Shaping a minibinder against limpet profilin

The starting design is a 72-residue minibinder that lays its first helix across the helices of its target and pairs its second strand with a strand near the target's N-terminus. The target is profilin, an actin-binding protein, from the true limpets (Patellogastropoda).

Target sequence: MVPQQIVVGYSWKDYIAALLEKGHASKAAIHSCGEGKLWAGCLAFDISREEVLEIVDGFSDSSILRQYGININGKRYTLTRISEGKIMVGRDVFNGSGCVIYKCNTCVIICVHDENMSLGGCYSVVERIGDFLCNKSF

Starting binder sequence: QPEPDILYEIFLRALRRAAERNPSLRPYYNLLRSVRTFEEMNAEARIRVRPTEDGRFVFVIRADPEALARAQ

Computed backbone of the complex, before any changes:
């Protein structure tokens, strides 16, 4: 017996798991924009509320982040680009590691990638999820 | 072969979990595992996503009964 309509549950953790399993991000988290509260994230990736809020503010005014860098879980990245006020890219100046951050209306997706991972891959998966969430009013 | 769409993977995995708990949902999983992107998935079956309280979501799927019958 196959129902004509079904309802399936999932969560913010499913987005984190997919980001990590795709292999283009080594760490990932989603935080609220308003207070920087954690909605979901992987282990050993503790981004403080101050770090999150500074990132969120950087989408409106990038001057602090351009001067002092993007701090994520105590590691600093150089801000290299903010695209359309939605996607922020940072790079470690001494290696190929970096971060990609997508700001939606109510949440921010924060991913980092190792030096053996491509920025292009990380950017692509973060953009895909961020665009989808924005279209759902997040 | 191109990499599967990350959105497709999220929804298909959630659907697989549901079908493991409820075998009557297996035709939905069988139908939707044959495509490669969320856009294709949504074209094959009408998918609507709704947030629920406390950071959870549901998606509602309705597919053509003949397509589901072929996927059994």
């Amino acid at each position: 017996m196959v129902p004509q309509q079904i309802v399936v549950g999932y969560s913010w953790k499913d987005y984190i798991a997919a980001l990590l399993e795709k292999g283009h991000a080594s760490k990932a988290a989603i935080h609220s924009c308003g207070e920087g509260k954690l909605w979901a994230g992987c282990l050993a990736f503790d981004i403080s509320r101050e770090e999150v809020l500074e990132i969120v503010d950087g989408f409106s005014d990038s001057s602090i982040l351009r001067q002092y860098g993007i701090n994520i879980n105590g590691k600093r990245y150089t801000l290299t680009r903010i695209s359309e006020g939605k996607i922020m890219v940072g790079r470690d100046v001494f290696n190929g590691s970096g971060c990609v951050i997508y700001k939606c209306n109510t949440c921010v997706i924060i991913c980092v990638h190792d030096e053996n991972m491509s920025l292009g891959g990380c950017y692509s998966v973060v953009e895909r999820i961020g665009d989808f969430l924005c279209n759902k009013s997040f | 072969q191109p990499e599967p769409d990350i959105l497709y993977e999220i929804f298909l995995r959630a659907l697989r979990r549901a079908a493991e708990r409820n075998p009557s949902l297996r035709p939905y999983y069988n139908l939707l595992r044959s495509v490669r992107t969320f856009e294709e998935m949504n074209a094959e079956a009408r998918i609507r996503v709704r947030p629920t309280e406390d950071g959870r979501f549901v998606f509602v799927i309705r597919a053509d009964p003949e397509a589901l019958a072929r996927a059994q």

All structures here are computer predictions, and all outcomes are calculated from their interfaces rather than measured.

On the binder's first helix, Ile6, Leu7, Ile10 and Phe11 form a hydrophobic face bordered by salt bridges. Binder Phe57, Phe59 and Ile61 make backbone hydrogen bonds with target Tyr10, Val8 and Ile6, while binder Tyr28 holds the target's N-terminal stretch. Every swap is in the binder, and each mutant is built from and compared with the best design so far.

What happens with p.Arg17His in the first helix and p.Phe38Asp in the third? The predicted loss is large, and the model cannot place the binder reliably. Binder Arg17 normally forms a salt bridge with target Asp14, and binder Phe38 rests against target Phe132. Histidine is shorter and mostly neutral, while aspartate brings charge to an aromatic contact, so either swap could be responsible.

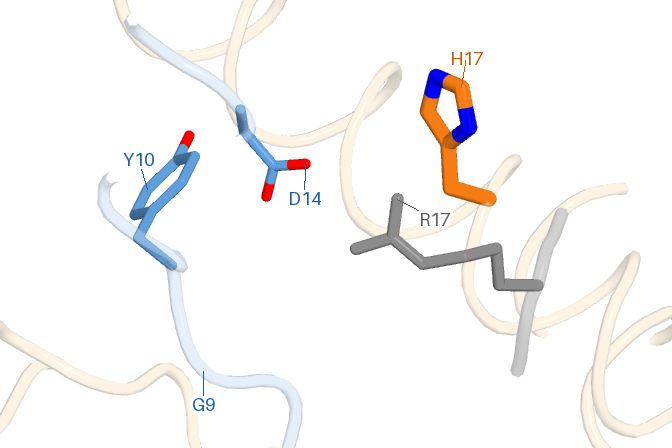
The p.Arg17His swap, with the old side chain gray, the new one orange, and target Gly9, Tyr10 and Asp14 blue. Only one of the repeated predictions is pictured each time, with dashes for its possible hydrogen bonds; the text counts only contacts that most of the models share.

How does p.Asp5Leu fare, in the loop before the first helix? It ranks far worse, with no dependable pose. The original aspartate pairs with target Arg128. Leucine cannot offer that negative charge, which suggests that the salt bridge helps to seat the binder.

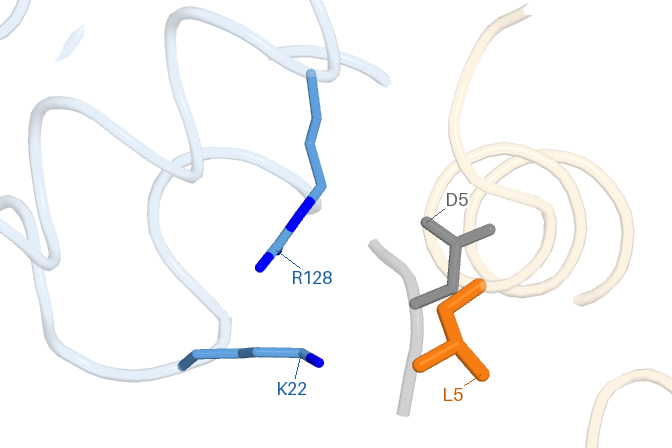
The p.Asp5Leu swap beside target Lys22 and Arg128.

What does p.Ile6Val do in the first helix? Predicted affinity is much lower, and the binder's placement becomes uncertain. Binder Ile6 nestles among target Ala18, Leu19, Val125, Arg128 and Ile129. Valine is also branched and hydrophobic but has one carbon fewer, so this pocket probably needs to be filled closely.

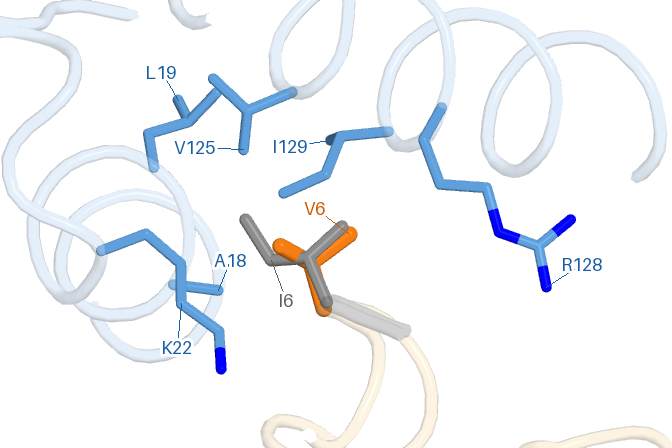
The p.Ile6Val swap among target Ala18, Leu19, Val125, Arg128 and Ile129.

How does the second helix take p.Tyr28Leu? The mutant ranks worse. Tyrosine lies against target Val2, Pro3 and Ile6 and hydrogen-bonds to the backbone of target Pro3, Gln4 and Gln5. Leucine, with no ring or hydroxyl, keeps only the contact with target Ile6. Binder Pro27 and Leu68 also let go of target Val2, as though tyrosine organizes this whole corner.

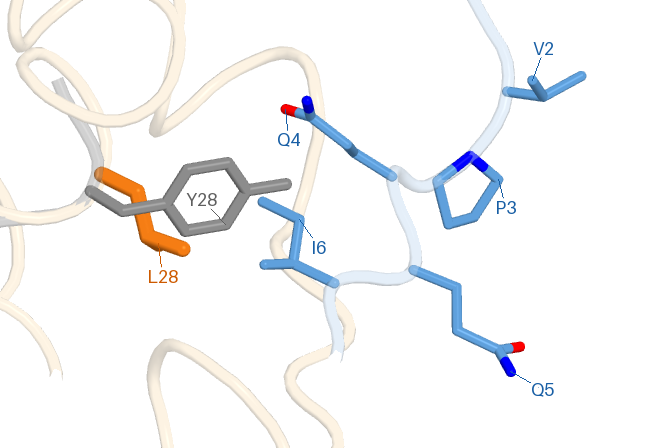
The p.Tyr28Leu swap with target Val2 through Ile6.

What about p.Leu25Ile with p.Tyr28Trp, in the same helix? By the model, this mutant is much less likely to bind. Binder residue 25 keeps target Ile6 but loses Pro3. Tryptophan shifts onto target Gln4, Gln5 and Ile6, hydrogen-bonding only to the Pro3 backbone. Farther away, binder Phe11 and Phe38 leave target Phe132, so the altered shapes may disturb how the whole binder sits.

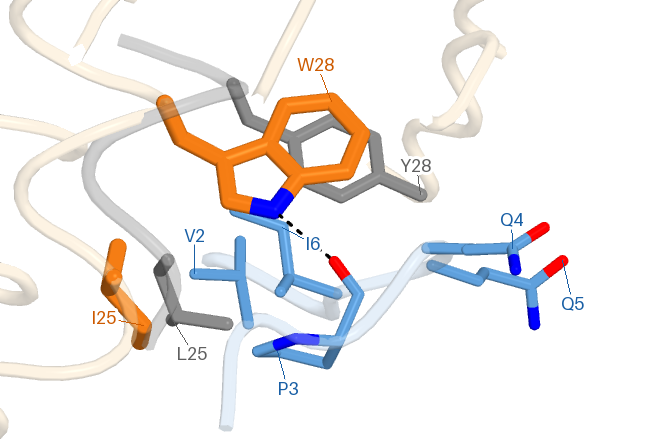
The p.Tyr28Trp and p.Leu25Ile swaps with target Val2 through Ile6.

What follows from p.Val58Tyr in the second strand and p.Ala63Tyr in the loop after it? The result is a large predicted loss. Binder Tyr58 touches target Val7, where valine reaches both Val7 and Val8. Binder Tyr63 gains packing and a hydrogen bond with target Gln4, but binder Pro27 and Tyr28 lose target Val2. The added bulk may unsettle the target's N-terminus.

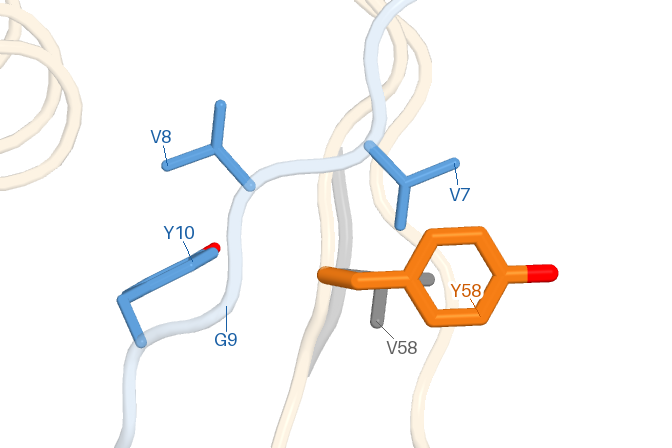
The p.Val58Tyr swap alongside target Val7 through Tyr10.

How do p.Tyr28Phe and p.Phe38Lys compare? Together they rank far worse and give no trustworthy complex. Phenylalanine lacks the hydroxyl that binder Tyr28 can offer the target backbone, and lysine replaces the ring against target Phe132 with a flexible, charged chain. Both are plausible costs, and this mutant cannot separate them.

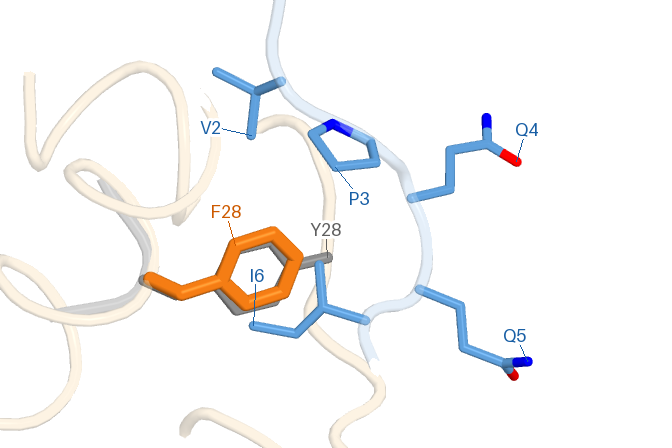
The p.Tyr28Phe swap, laid onto the earlier design's pose, with target Val2 through Ile6.

What is the effect of p.Ile6Tyr with p.Leu7Lys in the first helix? Predicted affinity falls steeply, and no reliable pose emerges. Tyrosine may be too large for the pocket that binder Ile6 fills beside target Val125 and Ile129. Binder Leu7 lies against target Arg128 and Phe132, where lysine would bring two positive charges together.

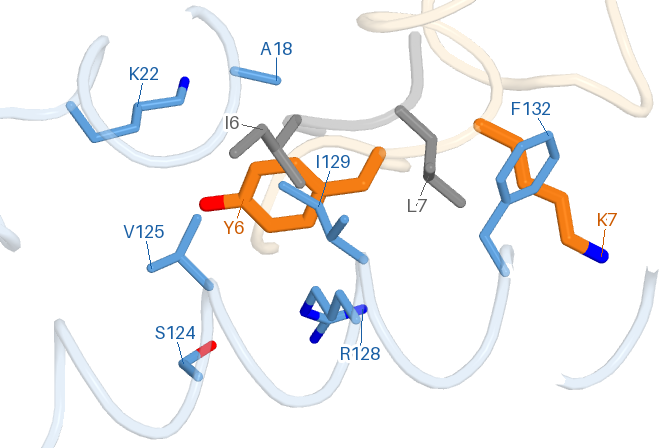
The p.Ile6Tyr and p.Leu7Lys swaps near target Ala18, Val125, Arg128, Ile129 and Phe132.

Where do p.Ile10Leu in the first helix and p.Val60Leu in the second strand leave the design? It ranks far worse, and its position on the target is unresolved. Binder Ile10 ordinarily fits against target Tyr10, Tyr15 and Ala18, and binder Val60 against target Gln5. Both swaps stay hydrophobic but move the side-chain branch outward, so shape seems to matter at one site or both.

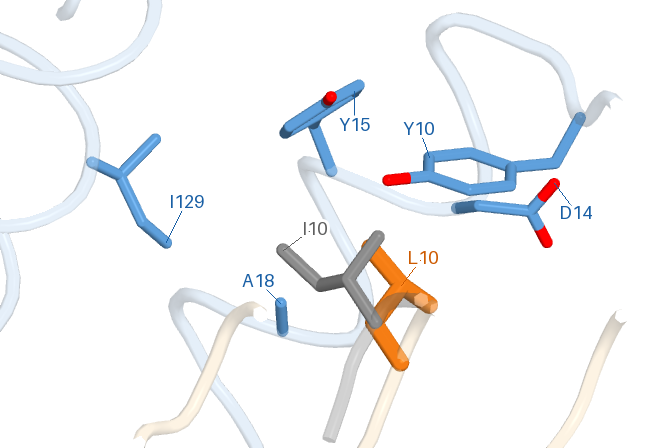
The p.Ile10Leu swap among target Tyr10, Asp14, Tyr15, Ala18 and Ile129.

How does the first strand respond to p.Val49Met? The model finds binding much less likely, so the starting design remains the best so far. Methionine keeps valine's contacts with target Tyr10 and Phe132 and also reaches Lys136. These contacts do not explain the loss, though a long, flexible chain may fit less well than a compact one.

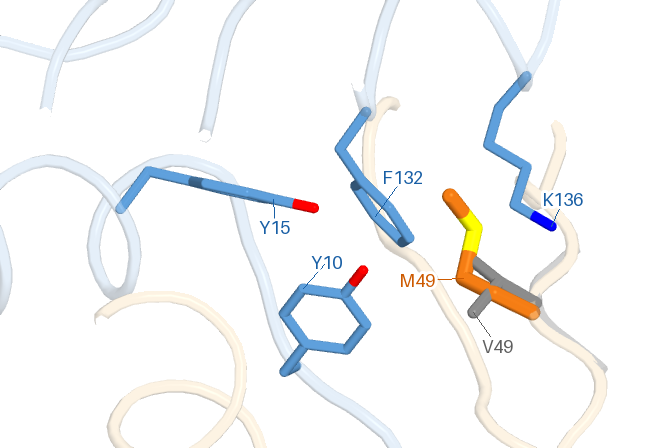
The p.Val49Met swap with target Tyr10, Tyr15, Phe132 and Lys136.

What comes of p.Pro51Gln in the first strand and p.Gly55Leu in the second? They bring a predicted gain, and both are carried forward in the new best design so far. Glutamine maintains proline's contact with target Phe138. Glycine only grazes target Trp12, whereas leucine settles against both Trp12 and Trp39. Covering those aromatic rings is a likely benefit, although neither swap is tested alone.

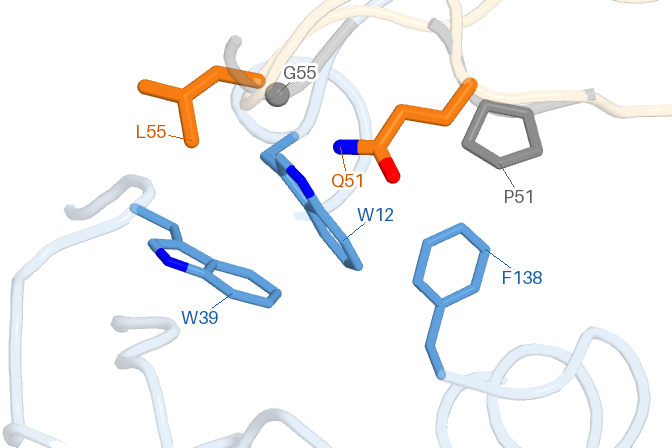
The p.Gly55Leu and p.Pro51Gln swaps with target Trp12, Trp39 and Phe138.

What does p.Arg13Gln change in the first helix? Predicted affinity is far lower than for the best design so far. Arginine forms a salt bridge with target Glu21, but the shorter, neutral glutamine finds no lasting partner. The backbone hydrogen bond from binder Pro4 to target Lys22 also disappears, suggesting that the charge pair steadies this edge of the interface.

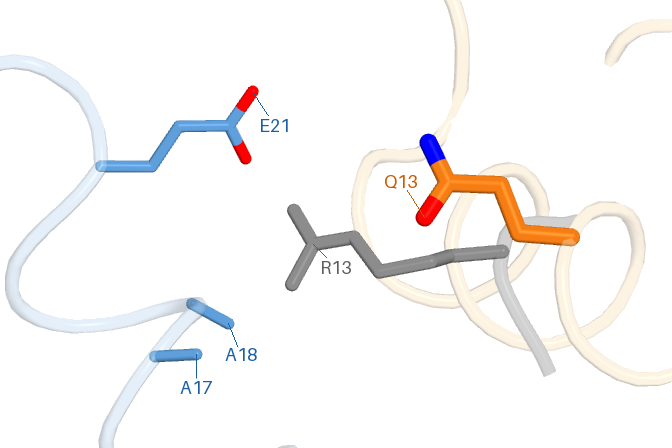
The p.Arg13Gln swap near target Ala17, Ala18 and Glu21.

How does p.Arg17Ile fare alongside p.Pro27Trp in the second helix? The pair ranks far worse, and the model settles on no convincing arrangement. Isoleucine cannot replace the salt bridge to target Asp14, and tryptophan is much bulkier than the proline beside target Val2. Both mutants lacking binder Arg17 fare badly, but each carries a second swap that could account for it.

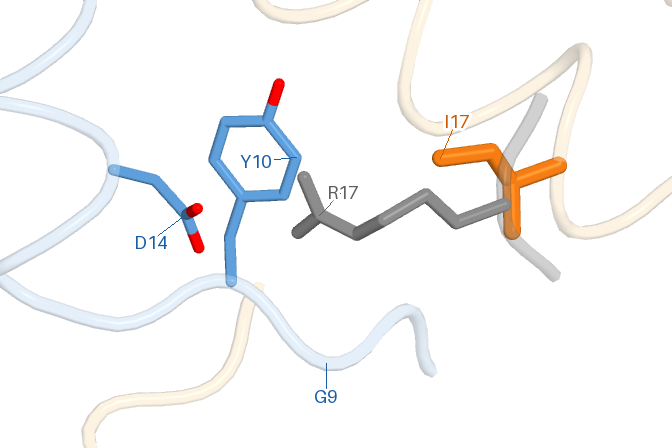
The p.Arg17Ile swap near target Gly9, Tyr10 and Asp14.

What about p.Glu9Arg in the first helix with p.Arg56Lys in the second strand? This is a predicted loss. Reversing the charge at binder position 9 trades a salt bridge with target Lys22 for packing and a salt bridge with target Glu21. Binder residue 56 only brushes the target either way. The new arginine may compete with binder Arg13 for the same glutamate.

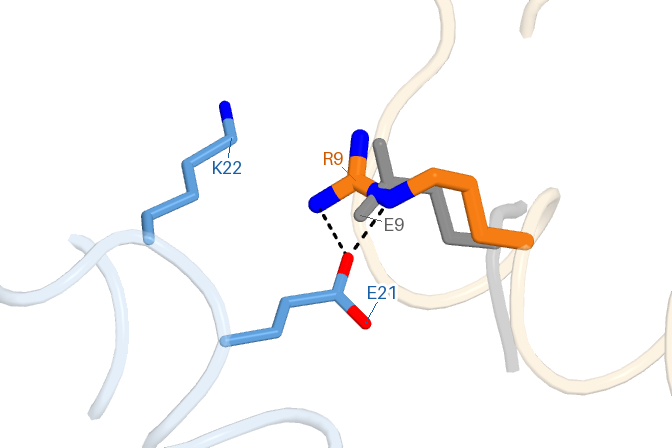
The p.Glu9Arg swap beside target Glu21 and Lys22.

What happens when the second strand receives p.Phe57Pro? The mutant ranks better and becomes the best design so far. Proline gives up target Phe138 but still lies against Tyr10, Ser11 and Trp12. The backbone hydrogen bond with target Tyr10 survives, as proline's carbonyl can still accept one. Binder Val49 picks up target Phe132 and Phe138, and binder Ile47 gains a backbone hydrogen bond to target Lys136, while contacts with target Val8, Ala18 and Lys22 are lost. The smaller, stiffer residue may let the first strand settle closer.

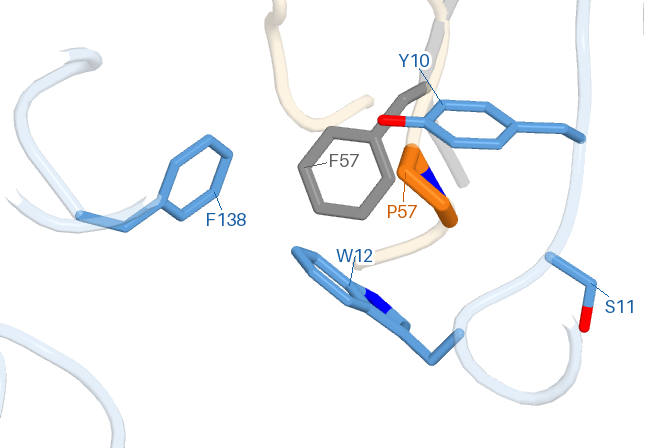
The p.Phe57Pro swap with target Tyr10, Ser11, Trp12 and Phe138.

How do p.Leu7Val in the first helix and p.Arg46Glu in the first strand perform? Predicted affinity is higher, and both swaps are kept. Valine stays against target Arg128 and Phe132 but no longer reaches Ile129, while binder Phe38 gains target Lys136. Binder residue 46 has no persistent target contact before or after. A better helix fit or a longer-range charge effect could contribute, but the contacts do not settle which.

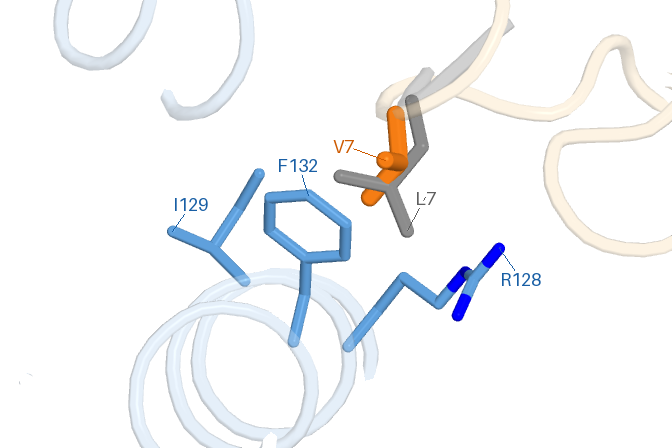
The p.Leu7Val swap against target Arg128, Ile129 and Phe132.

What does p.Ala63Leu do in the loop after the second strand? It makes binding less likely, by the model. Alanine and leucine form the same backbone hydrogen bond with target Gln4, and binder Arg62 gains a contact with target Gln5. The larger side chain adds no packing of its own, and the contacts offer no clear cause for the loss.

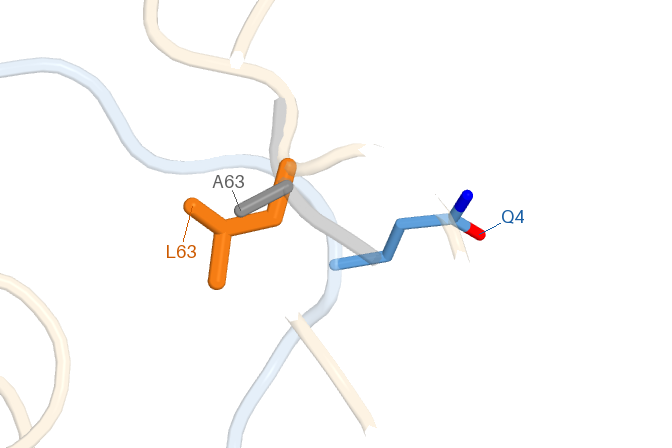
The p.Ala63Leu swap beside target Gln4.

How does p.Leu25Phe in the second helix combine with p.Val49Arg in the first strand? The predicted loss is large, and neither is kept. Phenylalanine touches target Ile6 just as leucine does. Arginine, however, abandons valine's contacts with target Phe132, Lys136 and Phe138, and new contacts from binder Tyr28, Ala45 and Ile47 apparently cannot compensate. A long, positive chain probably suits neither the close packing here nor the neighboring target lysine.

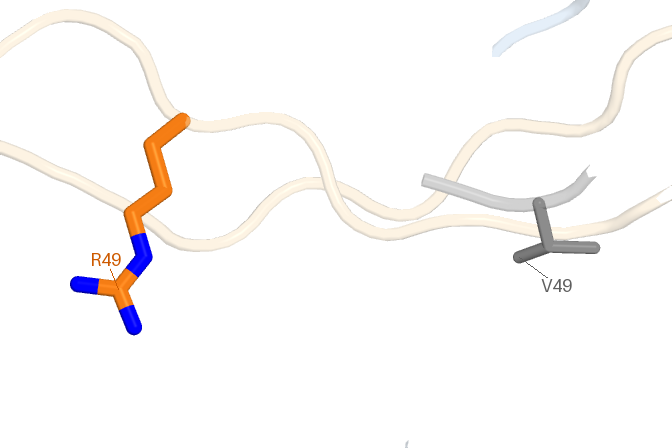
The p.Val49Arg swap, with the previous binder laid onto the new pose and no target residue near enough to draw.

The best design overall carries p.Leu7Val, p.Arg46Glu, p.Pro51Gln, p.Gly55Leu and p.Phe57Pro. It ranks far better than the start, and its interface is predicted with confidence.

Final binder sequence: QPEPDIVYEIFLRALRRAAERNPSLRPYYNLLRSVRTFEEMNAEAEIRVRQTEDLRPVFVIRADPEALARAQ

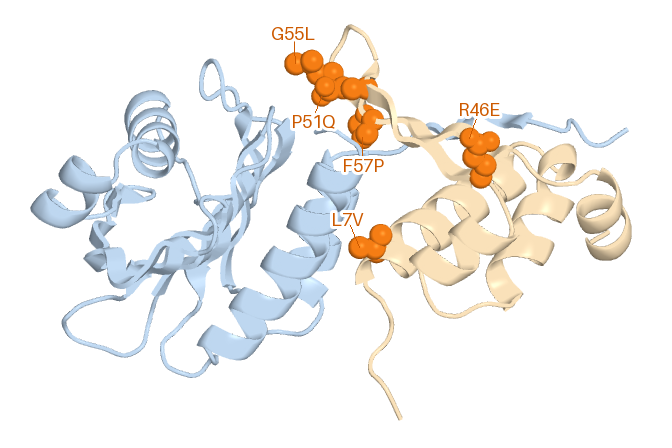
The whole final complex, with the target pale blue, the binder pale orange, and side chains that differ from the start as orange spheres.

Against this profilin, the predictions favor a closely fitted hydrophobic helix face: binder Ile6 beside target Val125 and Ile129, with binder Val7, Ile10, Phe11 and Phe38 covering the surface around target Tyr10 and Phe132. At its rim they favor complementary charges, most clearly binder Asp5 for target Arg128 and binder Arg13 for target Glu21, and probably binder Arg17 for target Asp14.

Along the target's N-terminal stretch, they favor intact backbone pairing, proline at binder position 57, and tyrosine at 28 for both packing and hydrogen bonds. Compact binder Val49 suits target Phe132 and Phe138. Binder Gln51 and Leu55, near the target's tryptophans, are supported only as a pair, as are binder Val7 and Glu46.

The predictions discourage neutralizing the rim, resizing binder Ile6, or lengthening binder residues 49 and 63. With less certainty, since those swaps come in pairs, they also discourage charge at binder positions 7, 38 and 49.